# Nanobody substitutions against bacterial acylphosphatase

The target, bacterial acylphosphatase: MPCLHVIVHGRVQGVGFRYFARHEARQRRLTGWVRNRPDGTVEAAARGSAPDLEHWIAALRSGPPAARVDRIERDEREIAGADDEFAIVD

The starting nanobody, numbered sequentially along its chain: ELQLVESGGGLVQAGGSLTVSCAASGFTFGIYVEGWSRQAPGKERELVAYINYEGSIFYEDTVKGRFTISRDNAKNTLYLQMNSLKPEDTAMYYCARKAYGANAQPYWGQGTQVTVSG

Backbone model:
Amino acid sequence: MPCLHVIVHGRVQGVGFRYFARHEARQRRLTGWVRNRPDGTVEAAARGSAPDLEHWIAALRSGPPAARVDRIERDEREIAGADDEFAIVD
Amino acid sequence: ELQLVESGGGLVQAGGSLTVSCAASGFTFGIYVEGWSRQAPGKERELVAYINYEGSIFYEDTVKGRFTISRDNAKNTLYLQMNSLKPEDTAMYYCARKAYGANAQPYWGQGTQVTVSG
Repeated sequence: MPCLHVIVHGRVQGVGFRYFARHEARQRRLTGWVRNRPDGTVEAAARGSAPDLEHWIAALRSGPPAARVDRIERDEREIAGADDEFAIVD
Repeated sequence: ELQLVESGGGLVQAGGSLTVSCAASGFTFGIYVEGWSRQAPGKERELVAYINYEGSIFYEDTVKGRFTISRDNAKNTLYLQMNSLKPEDTAMYYCARKAYGANAQPYWGQGTQVTVSG
């Protein structure tokens, strides 16, 4: 199954974005992780079916109620931890 | 002009119940992501619960089983029913709403204070 790496830009820290990303991923049985980066972005990796990944990305573009999502960088690549149960990491 | 107005906060004893409301006005018909956040003194604002555009509901771990989020479309009002309240639930409770989609602007209410004693 494909693996995506994403960087989310906007007002995305301090608004519950990581909990949102994990919840939406687990609802779609995606594995992977999410974390805050020091530059104010949110970074994630996810593996699952292509349709489930696209639905997850669409959810991230909207974000939780308090977030403003300006842009998402994405690319397909293998990344460490992508096969683990979806979790918030450091 | 878009407004979210929270109400229903107050002082309640530990173990008690309280329902807070968020009345929305000025919003056009559409699909929204809606939710509640709270901020305790000296802490960052944290997400408590939300309803996504598909109706899926998220609860933060410490409130699962005690809090219930719901909405009344006819009144354009979001609710958070809080049962089995604990002193650590003491916070200013804010509702937020955002149209579903990329680049949507979030809207916040002014907040309503919930204080749990005992």

All structures and effects on binding are computed from a model's assessment of the interface, not measured.

## Mutant 1

The nanobody's CDR3 receives phenylalanine in place of Tyr100, which rests on target Ser62, and aspartate in place of Asn103, which grazes target Arg61, Val69 and Asp70. Predicted stability is essentially unchanged, so the starting design remains the parent sequence. Phe100 still lies against Ser62, suggesting that this contact does not need the hydroxyl.

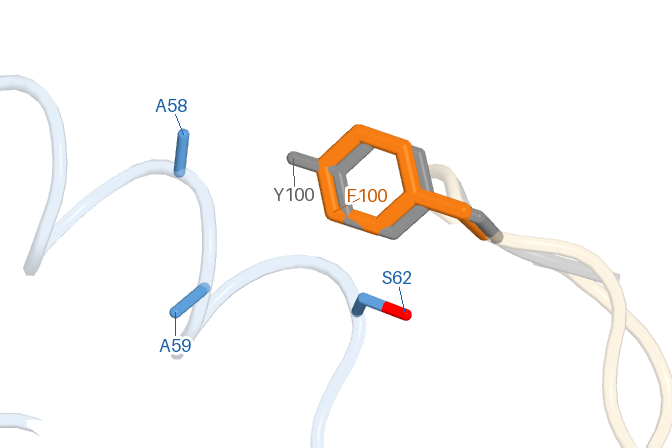
Phenylalanine (orange) in place of Tyr100 (gray), with target Ala58, Ala59 and Ser62 in blue. Each close-up shows one of several predicted models, with close polar atoms joined by dashes; the discussion ignores those that don't recur across predictions.

## Mutant 2

Tyrosine goes in place of Ala102 and glycine in place of Asn103, both of which only brush the target around Arg61. The pair is predicted to stabilize the complex and enters the parent sequence.

Tyr102 lies across target Arg61, Val69, Arg71 and Ile72, and Gly103 makes a main-chain hydrogen bond with the Val69 backbone. Nanobody Lys98 and Tyr100 also gain contacts, although Ser56 loses its bond to target His23. The ring probably covers surface that alanine cannot reach, while glycine may ease the loop's approach.

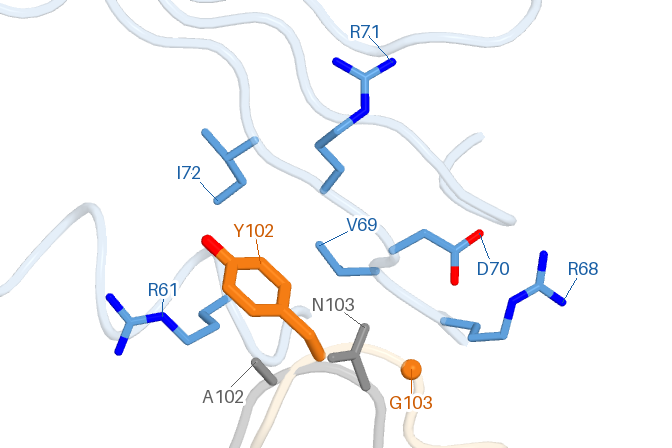
Tyrosine in place of Ala102 and glycine in place of Asn103, with target Arg61 and Arg68 through Ile72.

## Mutant 3

This mutant has isoleucine in place of Val33, a CDR1 residue against target Pro65, and threonine in place of Asn52, a CDR2 residue hydrogen-bonded to target Glu24. Together they are predicted to stabilize the complex, and both carry forward.

Ile33 stays on Pro65 and Tyr102 extends to target Asp70. Thr52 finds no lasting partner, however, and the losses include the salt bridge from nanobody Glu54 to target Arg28. Fuller hydrophobic packing may compensate, but the contacts do not clearly explain the gain.

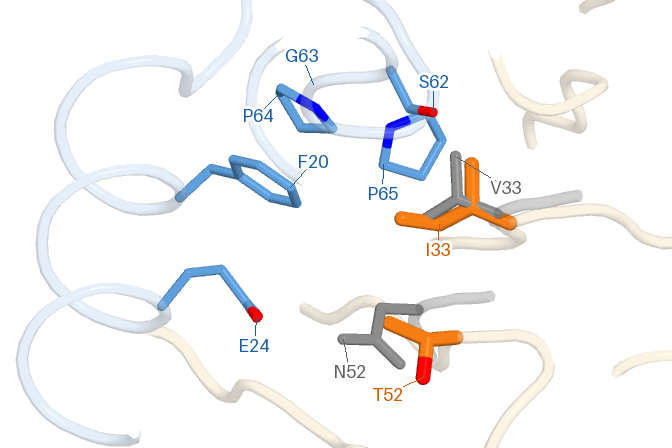
Isoleucine in place of Val33 and threonine in place of Asn52, with target Phe20, Glu24 and Pro65.

## Mutant 4

Valine returns in place of Ile33, beside target Pro65, and alanine in place of Tyr102, which spans target Arg61 and Val69 through Ile72. These reversions are predicted to destabilize the complex and are dropped. Val33 still meets Pro65, whereas Ala102 hardly reaches Arg61 and Val69, making lost packing at position 102 the likelier cause.

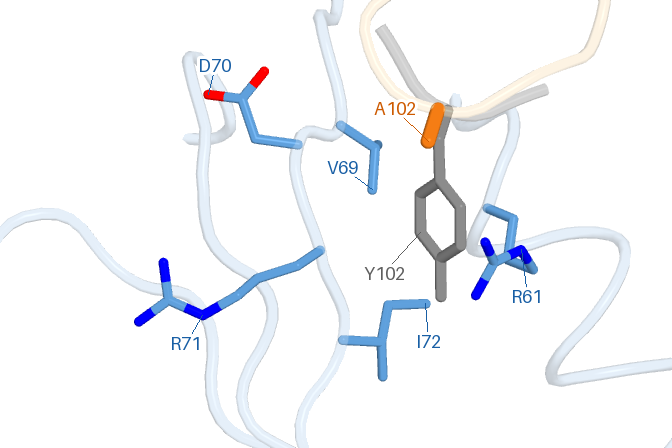
Alanine in place of Tyr102, with target Arg61 and Val69 through Ile72.

## Mutant 5

Valine in place of Ile33 and alanine in place of Tyr102 now come with asparagine in place of Gly103, the backbone partner of target Val69. This combination is also predicted to destabilize the complex, and the parent sequence stands. Asn103 preserves the backbone bond, so that bond does not require glycine. Once again, the small Ala102 seems the likely weakness.

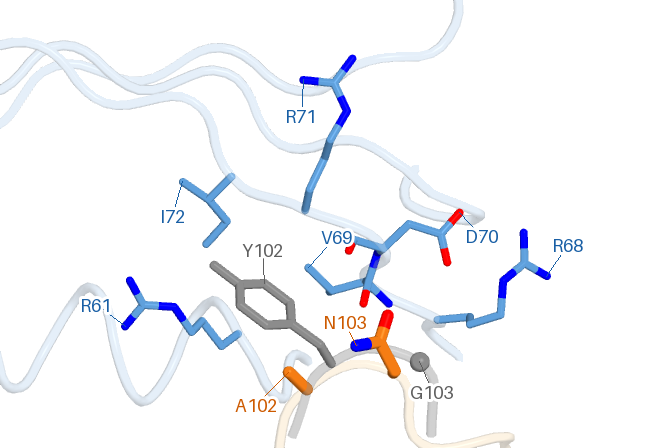
Alanine in place of Tyr102 and asparagine in place of Gly103, with target Arg61 and Arg68 through Ile72.

## Mutant 6

The substitutions are valine in place of Ile33, phenylalanine in place of Tyr100 and proline in place of Tyr102. The outgoing residues touch target Pro65, Ser62 and the patch from Arg61 across to Ile72, respectively. Destabilization is predicted, and none is kept. Val33 and Phe100 retain their partners, but Pro102 only skims Arg61 and Val69. Proline probably covers too little surface and may also constrain the loop.

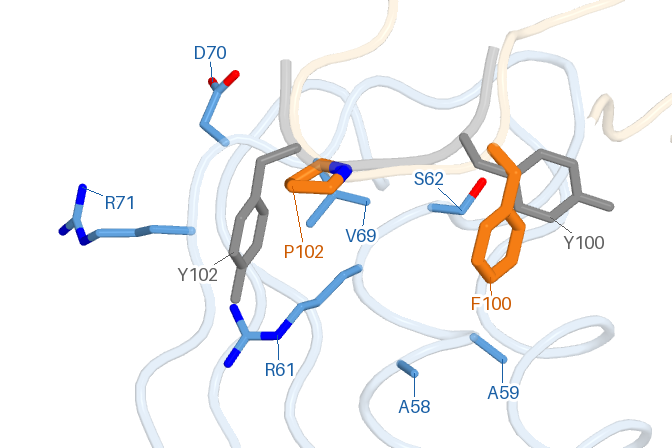
Proline in place of Tyr102 and phenylalanine in place of Tyr100, with target Arg61, Ser62 and Val69 through Arg71.

## Mutant 7

Aspartate goes in place of Gly101, whose backbone hydrogen-bonds to target Ser62, and tryptophan in place of Ala104, which grazes target Ala67 and Arg68. The pair is predicted to destabilize the complex severely and is discarded.

The nanobody shifts: Asp101 has no steady contact, Trp104 settles on Ser62, and Tyr102 leaves target Arg61 and Val69. New contacts, including a salt bridge from framework Glu44 to target Arg18, evidently do not compensate. Either larger side chain could be distorting CDR3.

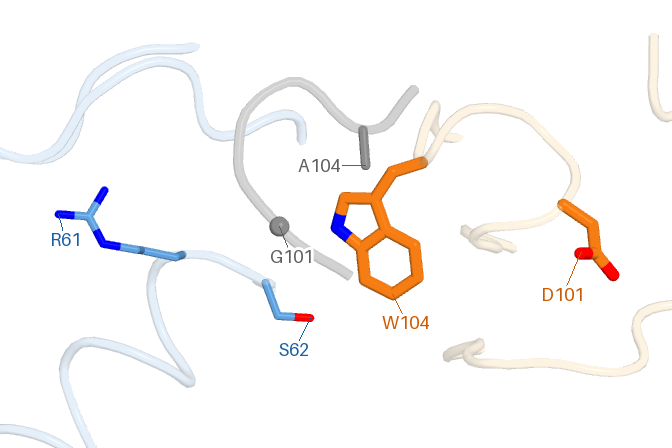
Tryptophan in place of Ala104 and aspartate in place of Gly101, with target Arg61 and Ser62.

## Mutant 8

Here glutamine stands in place of Ser56, which lightly touches target His23, Glu24 and Gln27, and tryptophan in place of Gln105, which brushes target Arg68. The prediction is strong destabilization, leaving the parent sequence unchanged. The mutant cannot be placed reliably on the target, so its contacts offer no explanation, though a bulky indole might crowd the loop.

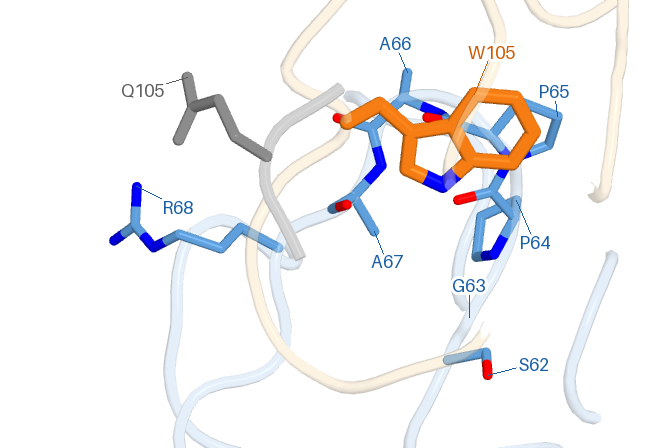
Tryptophan in place of Gln105, overlaid on the parent's pose, with target Ser62 through Arg68.

## Mutant 9

Histidine in place of the lightly engaged Ser56 accompanies tryptophan in place of Pro106, which sits on target Ala66. These substitutions are predicted to destabilize the complex greatly, and neither survives. No dependable binding geometry emerges. Losing a compact, rigid proline may spoil the fit at Ala66, but histidine could contribute too.

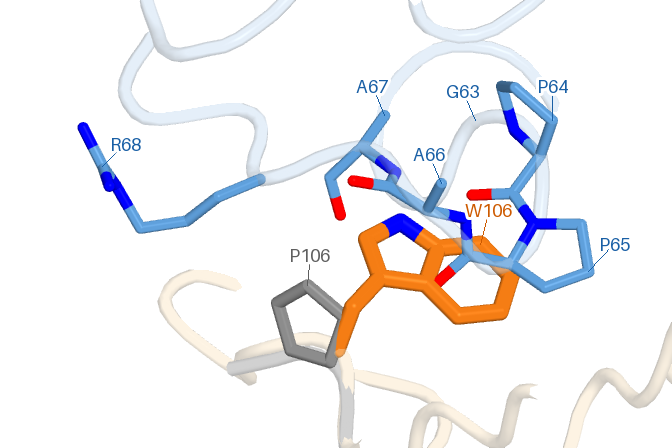
Tryptophan in place of Pro106, overlaid on the parent's pose, with target Gly63 through Arg68.

## Mutant 10

The nanobody takes tyrosine in place of Ile33, against target Pro65, and glutamine in place of Gly101, bonded through its backbone to target Ser62. A large predicted destabilization rules out the pair.

Tyr33 reaches both target Phe20 and Pro65, and the salt bridge to target Arg28 returns. Yet Gln101 lacks the Ser62 bond, and Pro106 comes off target Ala66. Added bulk at either position may unseat CDR3.

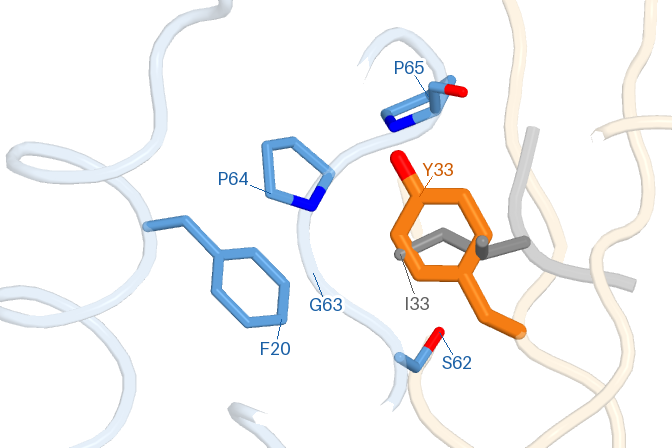
Tyrosine in place of Ile33, with target Phe20 and Ser62 through Pro65.

## Mutant 11

Lysine goes in place of Tyr50 and glutamate in place of Gly103. Tyr50 lies against target Phe20 and Pro65 and hydrogen-bonds to Glu24, while Gly103 pairs with target Val69. The changes are predicted to destabilize the complex sharply and are not retained. The bound arrangement is too uncertain to interpret. Lysine could in principle pair with Glu24, but it probably replaces an aromatic ring poorly on this nonpolar surface, and Glu103 might repel target Asp70.

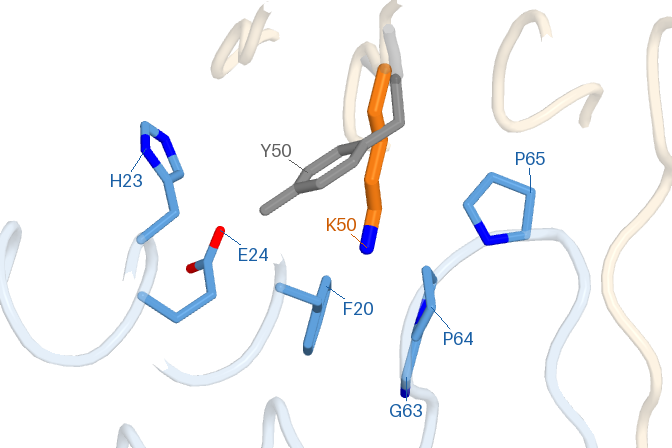
Lysine in place of Tyr50, overlaid on the parent's pose, with target Phe20, Glu24 and Pro65.

## Mutant 12

This mutant carries methionine in place of Lys98 and aspartate in place of Tyr102. Lys98 hydrogen-bonds to the backbone of target Ser62, Pro64 and Ala67 and lies along Pro65, while Tyr102 covers the patch around target Val69. The complex is predicted to be far less stable, so the parent sequence stays.

There is no trustworthy model of the new contacts. Methionine lacks the ammonium group that donates bonds to backbone carbonyls, and aspartate trades a broad ring for a short, charged side chain. Either could be responsible.

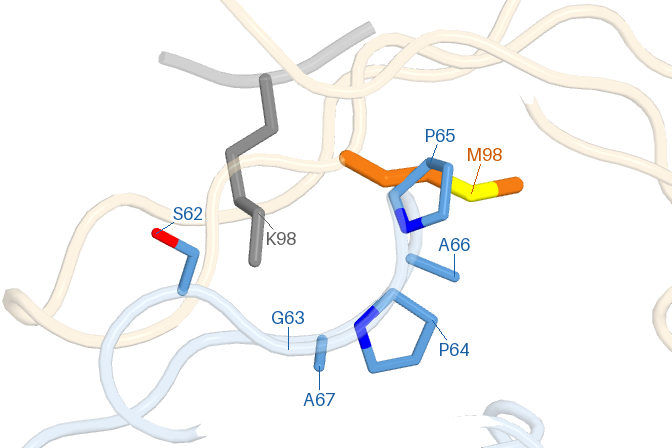
Methionine in place of Lys98, overlaid on the parent's pose, with target Ser62 through Ala67.

## Mutant 13

Leucine appears in place of Ile33, and isoleucine in place of both Tyr50 and Ser56. Ile33 and Tyr50 share target Pro65, while Ser56 skims the helix bearing target Glu24. The set is predicted to destabilize the complex heavily and is dropped. The nanobody's placement is unresolved. Loss of the Tyr50 ring and hydroxyl is a plausible cause, consistent with mutant 11, though neither mutant isolates it.

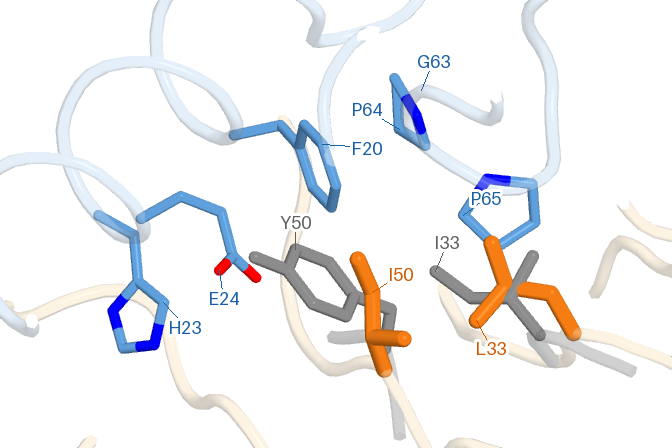
Isoleucine in place of Tyr50 and leucine in place of Ile33, overlaid on the parent's pose, with target Phe20, Glu24 and Pro65.

## Mutant 14

Valine goes in place of both Ile33, on target Pro65, and Tyr102, on target Arg61 and Val69 through Ile72. Predicted stability stays about level, and the parent sequence is retained.

Val33 keeps Pro65, and Val102 presses against target Arg61 and Asp70. This mutant differs from mutant 4 only at position 102, so valine serves better there than alanine. An aromatic ring appears dispensable if the side chain still packs against the target.

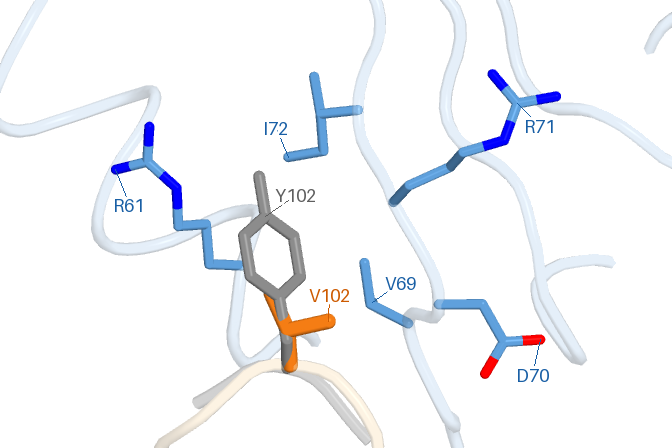
Valine in place of Tyr102, with target Arg61 and Val69 through Ile72.

## Mutant 15

Asparagine in place of Ser56 comes with tyrosine in place of Ala104 and serine in place of Gln105. Ser56 only grazes target His23, Glu24 and Gln27, and the others lie loosely by target Arg68. The combination is predicted to stabilize the complex and becomes the parent sequence.

Asn56 hydrogen-bonds to His23, Glu24 and Gln27, while Tyr104 and Ser105 remain peripheral. The amide, which reaches farther than serine's hydroxyl and can both donate and accept, offers a plausible explanation, although its contribution cannot be separated from the others.

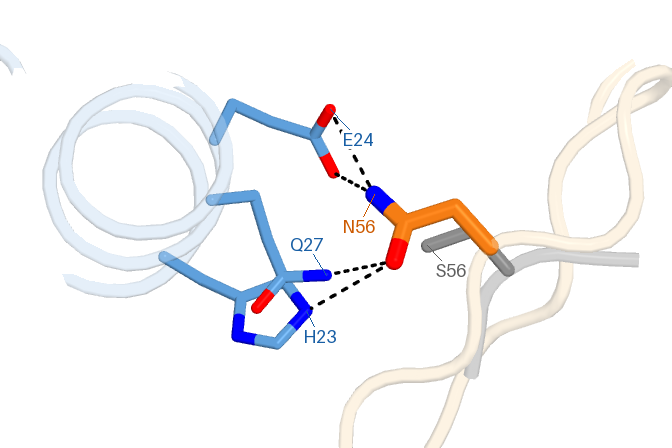
Asparagine in place of Ser56, with target His23, Glu24 and Gln27.

## Mutant 16

Serine goes in place of Asn56, methionine in place of Gly101 and tryptophan in place of Tyr102. In the parent, Asn56 bonds to the target helix, Gly101 now only brushes target Arg61, Ser62 and Val69, and Tyr102 covers its usual patch. Pronounced destabilization is predicted, and the mutant is set aside.

Ser56 holds no lasting contact, and neighbouring Ile57 and Phe58 lose their grip on target His23 and Tyr19, respectively. Met101 makes only glancing contact, while Trp102 keeps most of the patch but misses target Ile72. A loosened CDR2 and the loss of glycine's flexibility may both contribute.

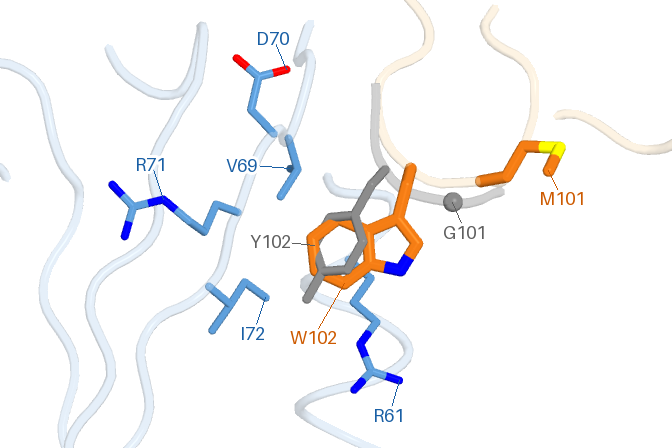
Tryptophan in place of Tyr102 and methionine in place of Gly101, with target Arg61 and Val69 through Ile72.

## What the predictions favor

Mutant 15 is the best design overall, with a confidently modelled interface and a complex predicted to be far more stable than the starting one. It carries Ile33, Thr52, Asn56, Tyr102, Gly103, Tyr104 and Ser105.

Its sequence: ELQLVESGGGLVQAGGSLTVSCAASGFTFGIYIEGWSRQAPGKERELVAYITYEGNIFYEDTVKGRFTISRDNAKNTLYLQMNSLKPEDTAMYYCARKAYGYGYSPYWGQGTQVTVSG

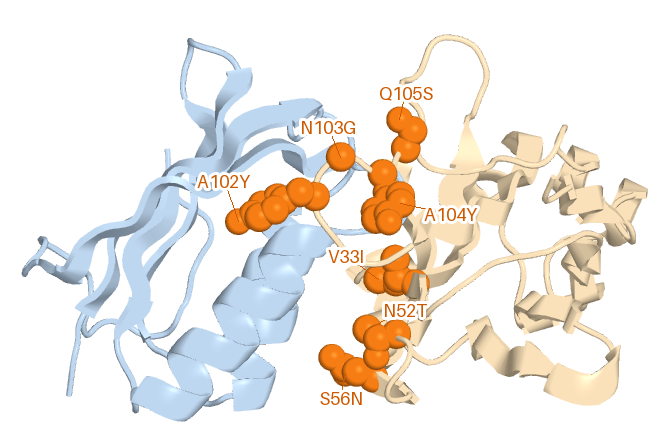
The final complex, with the target pale blue, the nanobody pale orange and side chains that differ from the start as orange spheres.

Around target Phe20 and Pro65, the predictions favor a branched aliphatic residue at nanobody position 33 and tyrosine at 50, which also bonds to target Glu24. Along that helix, they favor a short amide at 56, with Phe58 against target Tyr19 and His23.

In CDR3, they favor lysine at 98 to bond with the target loop's backbone, an aromatic ring at 100, and a side chain at 102 that packs by target Arg61, such as tyrosine or valine. Position 103 supplies a backbone bond to target Val69, while Pro106 and framework Trp108 cover target Ala66.

The cautions are less certain, because every mutant combines substitutions. The predictions argue against replacing Tyr50, Lys98 or Gly101, against alanine, proline or aspartate at 102, and against tryptophan at positions 104 through 106.